# Nanobody mutations against an Rrf2 family regulator

The target is an Rrf2 family transcriptional regulator from Anaerolineae, possibly a single domain of it.

Target sequence: MNEAVHNYIRTKKIDSFQKLRLLLFLHRHPHMRVSSQELAHRLHLGDTLLIETILADLRQSGLVTQMGNNYQLPDEPELKLYLQQLASAFEHPVTRQELLKQVKPTRVPAPL

Starting nanobody (both chains are numbered sequentially): EVQLVESGGGLVQAGGSLRLSCVASGIDLDFWLNAWYRQPPGNERDWVATIFVDGTHYADSVKGRFTVSRDNAKNTLYLQMNSLEPEDTATYYCWDDDNEIWGQGTLVTVSS

Folding the sequences together gives this model.
Amino acid sequence: MNEAVHNYIRTKKIDSFQKLRLLLFLHRHPHMRVSSQELAHRLHLGDTLLIETILADLRQSGLVTQMGNNYQLPDEPELKLYLQQLASAFEHPVTRQELLKQVKPTRVPAPL
Amino acid sequence: EVQLVESGGGLVQAGGSLRLSCVASGIDLDFWLNAWYRQPPGNERDWVATIFVDGTHYADSVKGRFTVSRDNAKNTLYLQMNSLEPEDTATYYCWDDDNEIWGQGTLVTVSS
């Protein structure tokens, strides 16, 4: 994981696995406009209050925009570039573990 | 090839308990997100519970009665179902988000 990606995770406060999952979902559906209720369903989390808390944090970091009752990724070339790098890291076991450690560095130690 | 195989279903009286198992085979997985769904006869598949890297989530209809867990040593996901009601009658499926696969299902029938 390169230093620029690490700094992006830190400065944008991508600091929970639920935030990462939501961002990767929207990255896979770049033109989608979705309500918090639909996101709870599609993310297999079932709790709109949790999703709304996550969306508020992501909006404050500039990683999602709200249009009425719907949310989407902003049309930002830099965001798209970094999300593609996060998605690529997520695809492989070793780079995924490195990514998850950067997202939540206080994770329990890796298994023996 | 990664496979999910559910077991532990059967006929049980109302008020009873069952534990469902879902064995993952093919590789050792770092489970990212696993879920249980159920399909009542003649209905669509409904979300039941999700186990995420750092937490669990439940549908309101099963909260307090069902518990999802996993055993990494056995590569197995569990659903403990207590205080079963006739409305819990369904085919239960496990889901693995990484491989985007369903198990074959296990039938649970709750009789009064």
């Amino acid at each position: 994981m390169n230093e620029a990606v690490h700094n992006y995770i830190r400065t944008k406060k991508i600091d929970s696995f639920q935030k990462l999952r939501l961002l990767l979902f929207l990255h896979r559906h770049p033109h989608m406009r979705v309500s918090s209720q639909e996101l709870a369903h599609r993310l297999h989390l079932g709790d709109t209050l949790l999703i709304e808390t996550i969306l508020a944090d992501l909006r404050q970091s500039g990683l999602v925009t709200q249009m009425g009752n719907n949310y989407q990724l902003p049309d930002e070339p830099e965001l798209k570039l970094y999300l593609q790098q996060l998605a690529s890291a997520f695809e492989h076991p070793v780079t995924r573990q490195e990514l998850l450690k950067q997202v939540k560095p206080t994770r329990v130690p890796a298994p023996l | 090839e990664v496979q999910l195989v559910e077991s532990g279903g059967g006929l049980v009286q109302a008020g009873g308990s069952l534990r469902l198992s879902c064995v993952a085979s093919g590789i050792d997985l770092d489970f990212w997100l696993n879920a249980w769904y159920r399909q009542p006869p003649g209905n669509e598949r409904d979300w039941v519970a999700t186990i995420f890297v750092d937490g669990t989530h439940y549908a309101d209809s099963v909260k307090g009665r069902f518990t999802v867990s996993r055993d990494n040593a056995k590569n197995t996901l569990y659903l403990q179902m207590n205080s079963l009601e006739p409305e819990d009658t369904a085919t239960y499926y496990c889901w693995d988000d990484d491989n985007e696969i369903w198990g074959q299902g296990t039938l649970v029938t709750v009789s009064s």

All structures and mutation effects here are inferred from computer predictions, not measured.

## The CDR loops around target Phe17 and Arg21

Briefly: what does T50R/F52L/E100D do to the starting design's predicted binding?

Result: It impairs it greatly. Originally, binder Thr50 hydrogen-bonds to the backbone of target His44, Phe52 rests against target Phe17, Gln18 and Arg21, and Glu100 pairs with target Arg28. The variant has no reliable pose, so its contacts are unknown. A long arginine may not fit threonine's space, but no single mutation can be blamed.

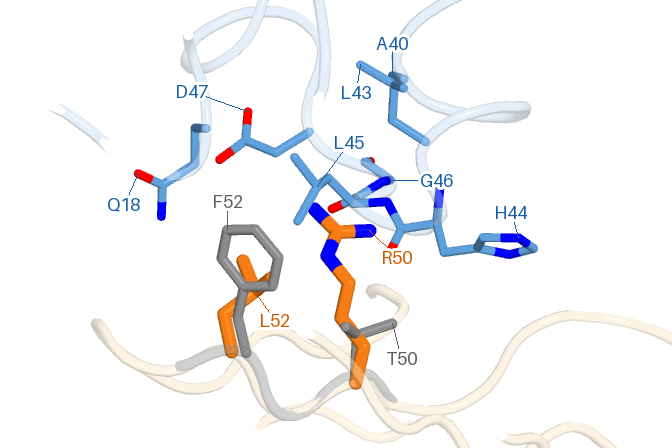
F52L and T50R near target Gln18, His44 and Leu45, laid onto the earlier pose, with old side chains gray, new ones orange and target residues blue. Throughout, dashed lines are the polar contacts of just the one model drawn; the text follows the consensus of the predictions, so the two can differ.

True or false: relative to the starting design, V53W/D54N/E100Y would favor binding.

Result: False; it is predicted to disfavor binding strongly. Binder Val53 and Asp54 originally touch target Phe17, while Asp54 and Glu100 form salt bridges with target Lys104 and Arg28. The model cannot place the variant with confidence. Removing two negative charges while adding bulk beside target Phe17 could explain this.

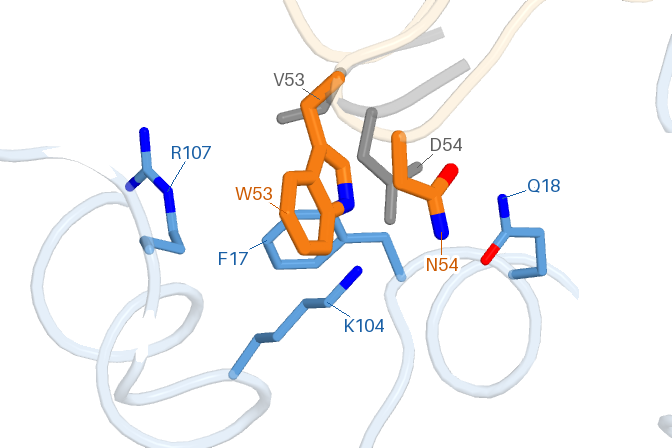
D54N and V53W, overlaid on the earlier pose, with target Phe17, Lys104 and Arg107.

Evaluate L33Q/D98E: better binder, worse binder, or equivalent?

Result: A much worse binder in the prediction, with no dependable pose. Binder Leu33 in CDR1 lies against target Arg21 and His44, and Asp98 in CDR3 pairs with target Arg96. Glutamine makes a nonpolar contact polar, while glutamate keeps the charge but lengthens its reach. Either might disturb a close fit.

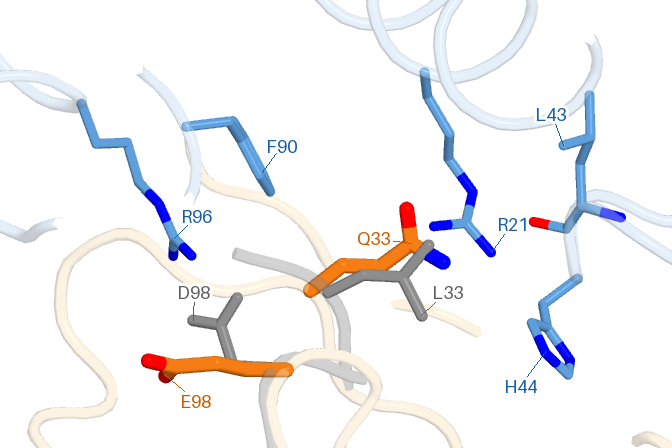
L33Q and D98E on the earlier pose, near target Arg21, His44 and Arg96.

Report the expected binding outcome of L33I/F52S relative to the starting design.

Result: Likely impaired, by a wide margin. Binder Leu33 and Phe52 both contact target Arg21, and the variant finds no convincing position. Isoleucine branches closer to the backbone than leucine, and serine offers little surface to cover target Phe17, so packing may suffer at both sites.

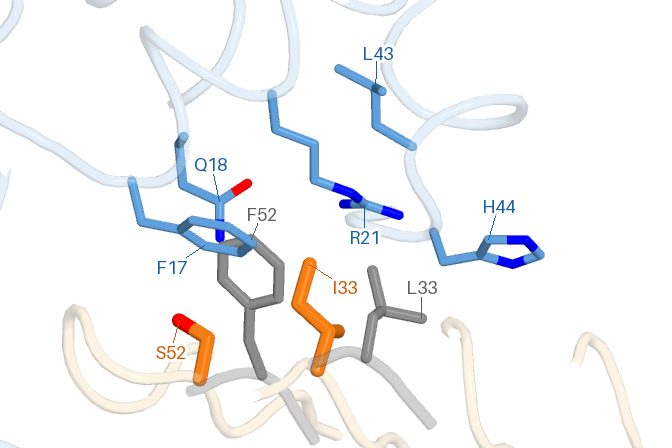
F52S and L33I beside target Phe17, Arg21 and His44.

Is F52D/D54G a neutral change as far as binding goes?

Result: No, it is predicted to be highly detrimental, and the pose is uncertain. Aspartate puts a charge where the binder's Phe52 ring meets target Phe17, probably a poor match for that nonpolar surface. Glycine also removes the side chain that pairs with target Lys104.

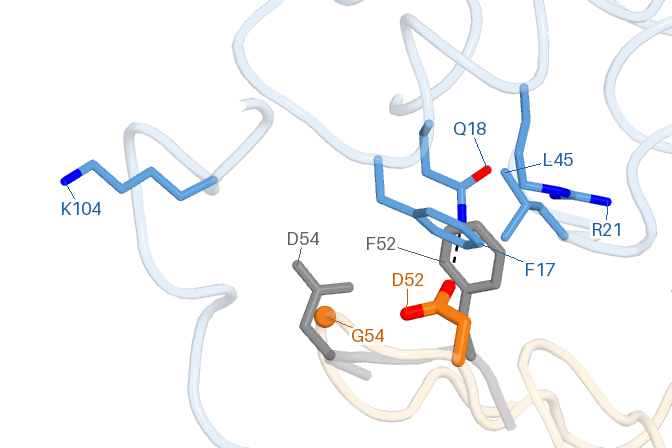
F52D and D54G with target Phe17, Arg21 and Lys104.

Briefly: how does F52Y/D54I affect predicted binding?

Result: It impairs it severely, leaving no trustworthy pose. Tyrosine keeps the binder's ring but adds a hydroxyl that may be hard to accommodate near target Phe17, Gln18 and Arg21. Isoleucine cannot replace Asp54's salt bridge to target Lys104. The starting design remains the best design so far.

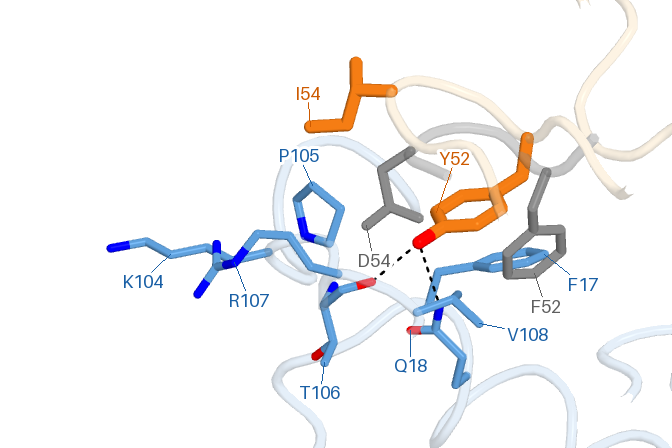
F52Y and D54I near target Phe17, Gln18 and Lys104.

## Binder position 57 and target Gln18, Leu45 and Leu50

True or false: V53I/H57Y would favor binding over the best design so far.

Result: True, as predicted, and both mutations carry forward. Binder His57 in CDR2 only grazes target Gln18, Leu45 and Leu50, whereas Tyr57 packs against both leucines and hydrogen-bonds to Gln18. Ile53 keeps valine's contact with target Phe17. Binder Trp47 gains a hydrogen bond to the target His44 backbone, and Asp54 loses its packing against Phe17. The larger ring plausibly fills the leucine patch better, though its effect is not isolated.

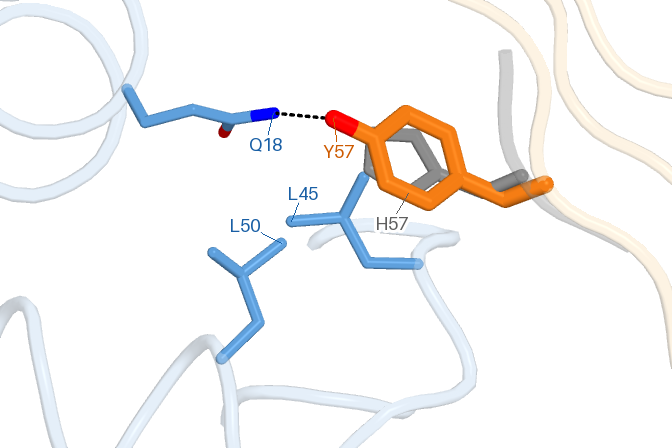
H57Y with target Gln18, Leu45 and Leu50.

Evaluate F31Y/Y57F: better, worse or equivalent?

Result: A worse binder, by prediction, so neither mutation is kept. Binder position 31 makes no lasting target contact with either ring. Phe57 still covers target Leu45 and Leu50 but cannot hydrogen-bond to Gln18. Binder Trp47 also loses its bond to the target backbone, while Asp54 returns to target Phe17. Those lost bonds may matter in this setting, but a cost from Tyr31 is also possible.

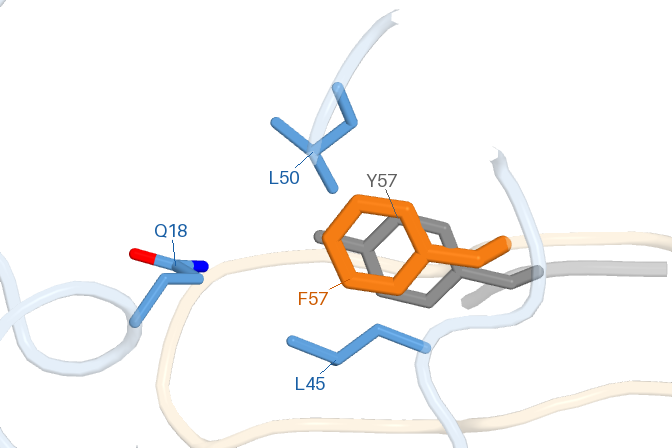
Y57F beside target Gln18, Leu45 and Leu50.

## CDR1, CDR2 and the CDR3 aspartates

Report the expected outcome of F31Y/F52Y/D97E against the best design so far.

Result: Likely heavily impaired; no clear pose emerges. Binder Phe31 has no steady partner, but Phe52 packs against target Arg21 and Asp97 forms a salt bridge with it. An added hydroxyl and a longer acid could both upset the fit around that arginine.

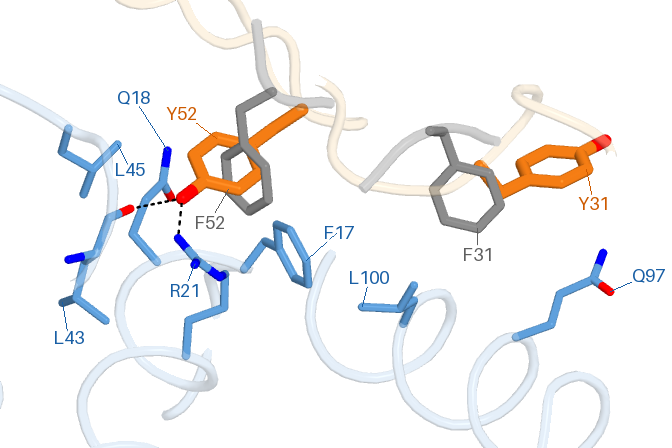
F52Y and F31Y with target Phe17, Arg21, Gln97 and Leu100.

Is L33F/F52Y neutral for binding?

Result: No, the model finds it very detrimental. Binder Phe33 adds target Phe17 and Leu43 to leucine's contacts with Arg21 and His44. Tyr52 exchanges target Arg21 for Leu45 and hydrogen-bonds to the Leu43 backbone. However, the nanobody shifts, and its Trp32 moves from target Arg21 to Arg96. The extra bulk may force a poorer overall fit despite the new contacts.

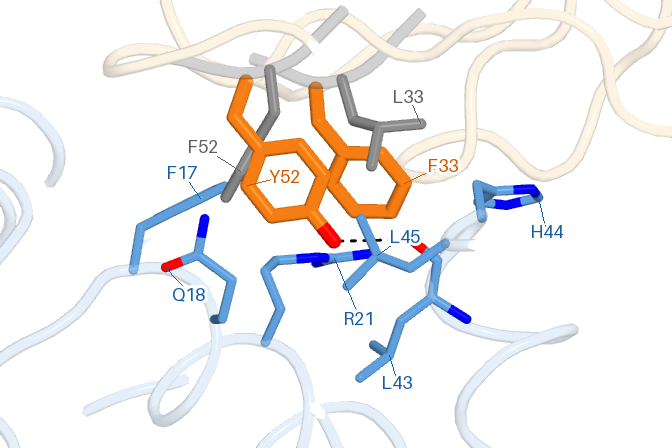
F52Y and L33F near target Phe17, Arg21, Leu43 and His44.

Briefly: what is the predicted effect of W32D/D98N on binding?

Result: It impairs it sharply. Binder Trp32 packs against target Arg21, Phe90 and Leu100; Asp32 instead forms a salt bridge with target Arg96. Asn98 gives up its own bridge to that arginine and only brushes the surface. Binder Phe31, Ile53 and Asp54 pick up contacts, but Phe52's packing and Tyr57's hydrogen bond with target Gln18 disappear. A relocated salt bridge probably cannot replace tryptophan's broad nonpolar surface.

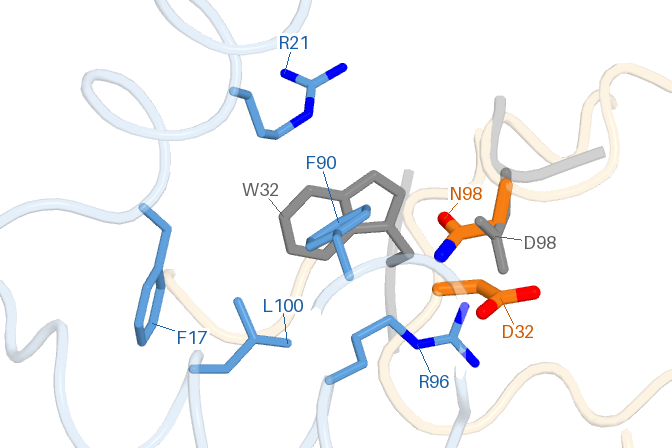
W32D and D98N with target Arg21, Phe90, Arg96 and Leu100.

True or false: F31S/F52L would favor binding over the best design so far.

Result: True in the model, and both mutations are kept. Like Phe31, binder Ser31 has no steady target contact. Leu52 retains target Phe17 and Gln18 and trades Arg21 for Leu45. Binder Tyr57 now also packs against target Gln18, though Trp47 loses its hydrogen bond to the His44 backbone. Leucine may suit this nonpolar patch, but Ser31 could contribute too. F52L also appeared in the first variant, showing how a group of mutations can hide a usable one.

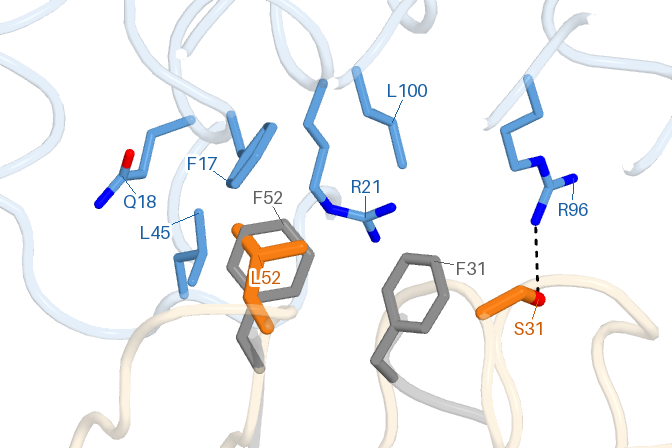
F52L and F31S near target Phe17, Gln18, Leu45 and Leu100.

Evaluate D54N/D97T against the best design so far: better, worse or equivalent?

Result: A far worse binder in the model, with an unresolved pose. Binder Asp54 by now only skims target Phe17 and Lys104, whereas Asp97 still pairs with target Arg21. Losing that salt bridge is a plausible cause, though both mutations remove negative charge facing a basic surface.

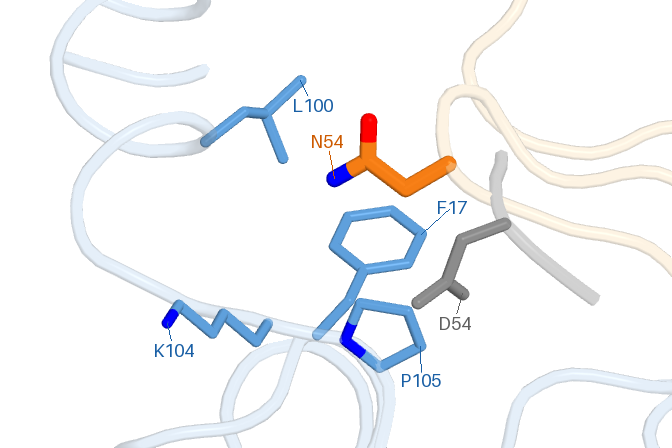
D54N with target Phe17, Leu100 and Lys104.

Report the expected binding outcome of L52F/I53V/D54G.

Result: Likely much impaired relative to the best design so far. Binder Phe52 swaps target Leu45 back for Arg21, Val53 stays on target Phe17, and the Gly54 backbone hydrogen-bonds to target Gln18. Binder Trp32 gains target Leu100, while Tyr57 stops packing against Gln18. These modest exchanges do not explain so large a drop.

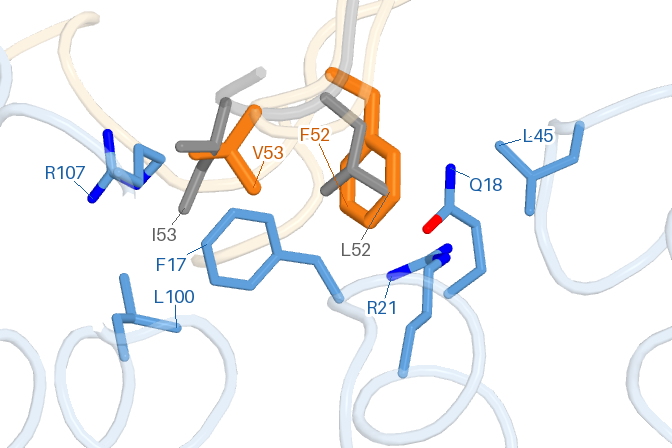
L52F and I53V beside target Phe17, Gln18, Arg21 and Leu45.

## The CDR1 edge and CDR2 packing

Is D28T/D30S/Y57F neutral for binding?

Result: No, it is predicted to be beneficial, and all three mutations carry forward. Binder positions 28 and 30 have no steady target contact before or after. Phe57 loses the hydrogen bond to target Gln18 but still packs against Gln18, Leu45 and Leu50. Binder Trp32 gains target Leu100, and Thr50 gains target Leu45. Since Y57F also featured in a poorer variant, its effect may depend on context, or the CDR1 mutations may act indirectly. The hydroxyl appears dispensable here.

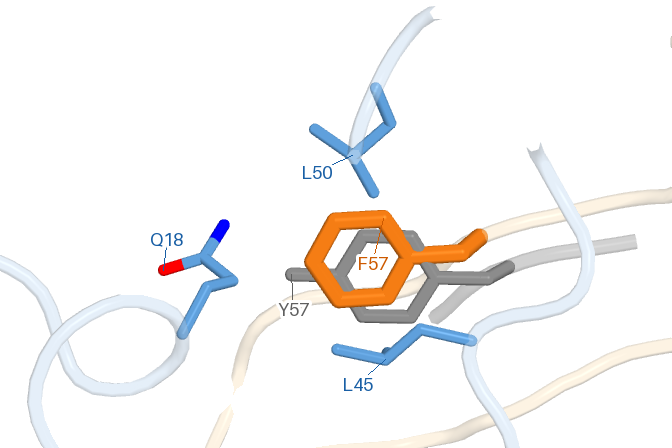
Y57F against target Gln18, Leu45 and Leu50.

Briefly: how does L29G/S31G/F57I change predicted binding?

Result: It impairs it greatly, and the model settles on no firm pose. Binder Leu29 has no steady partner, and Ser31 only grazes target Pro109 and Leu112, but two glycines could loosen CDR1. Isoleucine also removes the flat ring that covers target Gln18, Leu45 and Leu50.

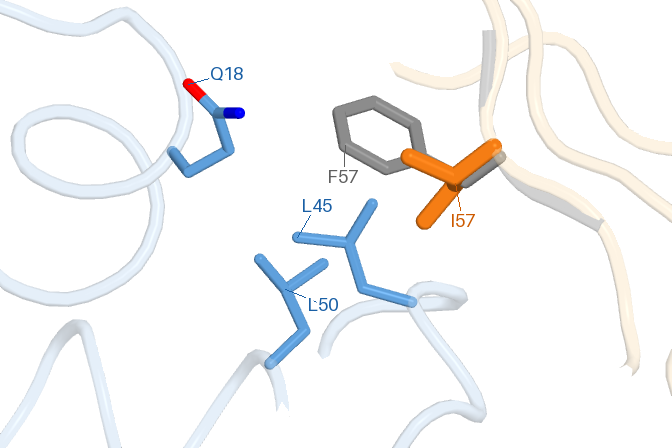
F57I placed on the earlier pose, with target Gln18, Leu45 and Leu50.

True or false: L52T/I53V/D98T would favor binding over the best design so far.

Result: False; it is expected to disfavor binding strongly, and its placement is unreliable. Binder Leu52 and Ile53 both cover target Phe17, reaching Gln18 and Pro109 respectively, while Asp98 pairs with target Arg96. Two smaller side chains and a lost charge probably weaken both the packing and the electrostatic attraction.

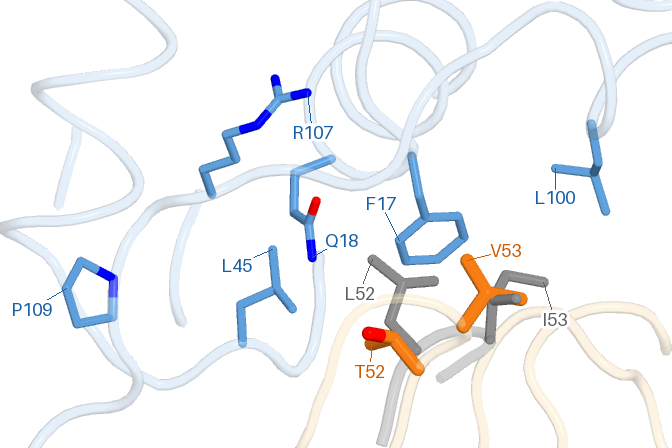
I53V and L52T near target Phe17, Gln18 and Pro109.

Evaluate L29F/L33I/F57L: better binder, worse binder, or equivalent?

Result: A much worse binder, as modelled. Binder position 29 remains without a steady contact. Ile33 keeps target Arg21 but loses His44, and Leu57 keeps target Leu45 but loses Gln18 and Leu50. The pose shifts, and binder Trp32, Thr50 and Leu52 lose target Leu20, Leu45 and Phe17, respectively. Side-chain shape seems to matter here, beyond being nonpolar.

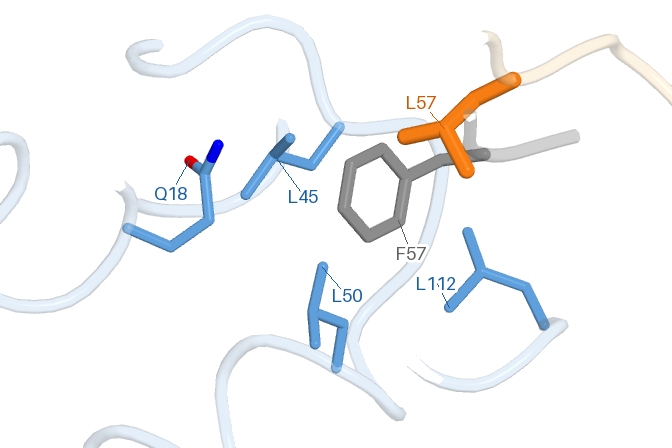
F57L with target Gln18, Leu45 and Leu50.

## The whole interface

The best design overall carries D28T/D30S/F31S/F52L/V53I/H57F. It is predicted to bind far better than the starting nanobody, and its interface is modelled with confidence.

Final sequence: EVQLVESGGGLVQAGGSLRLSCVASGITLSSWLNAWYRQPPGNERDWVATILIDGTFYADSVKGRFTVSRDNAKNTLYLQMNSLEPEDTATYYCWDDDNEIWGQGTLVTVSS

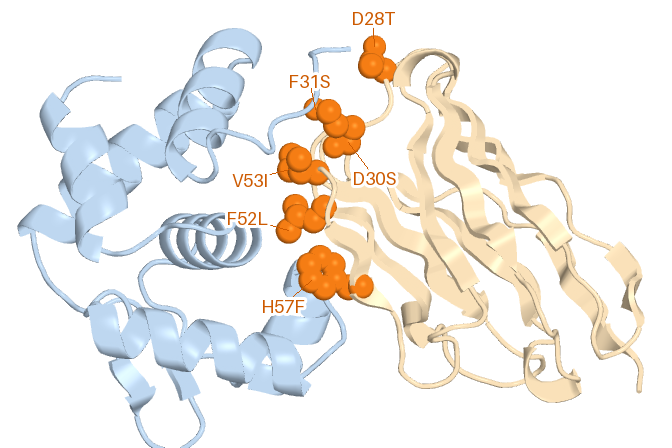
The final complex, with the target pale blue, the binder pale orange and side chains that differ from the start as orange spheres.

The predictions favor a large aromatic at binder position 32, where tryptophan spans target Phe17, Leu20, Arg21, Phe90 and Leu100, with leucine at 33 against target Arg21 and His44. In CDR2, they favor medium nonpolar side chains, Leu52 and Ile53, over target Phe17, and phenylalanine or tyrosine at 57 over target Leu45 and Leu50.

Target His44 is held by binder Tyr37, Thr50, Trp95 and Trp102, with Trp47 on the neighboring Leu45 and Gly46. Binder Asp97 and Asp98 supply short acidic side chains for target Arg21 and Arg96. Small polar residues are accepted at binder positions 28, 30 and 31.

The predictions discourage polar side chains at binder position 52, including tyrosine, aliphatic ones at 57, and replacing Trp32, Leu33, Asp97 or Asp98. Every variant replacing Asp54 also fares much worse, despite its faint contacts in later designs. Because all mutations come in groups, these preferences are inferences from combinations.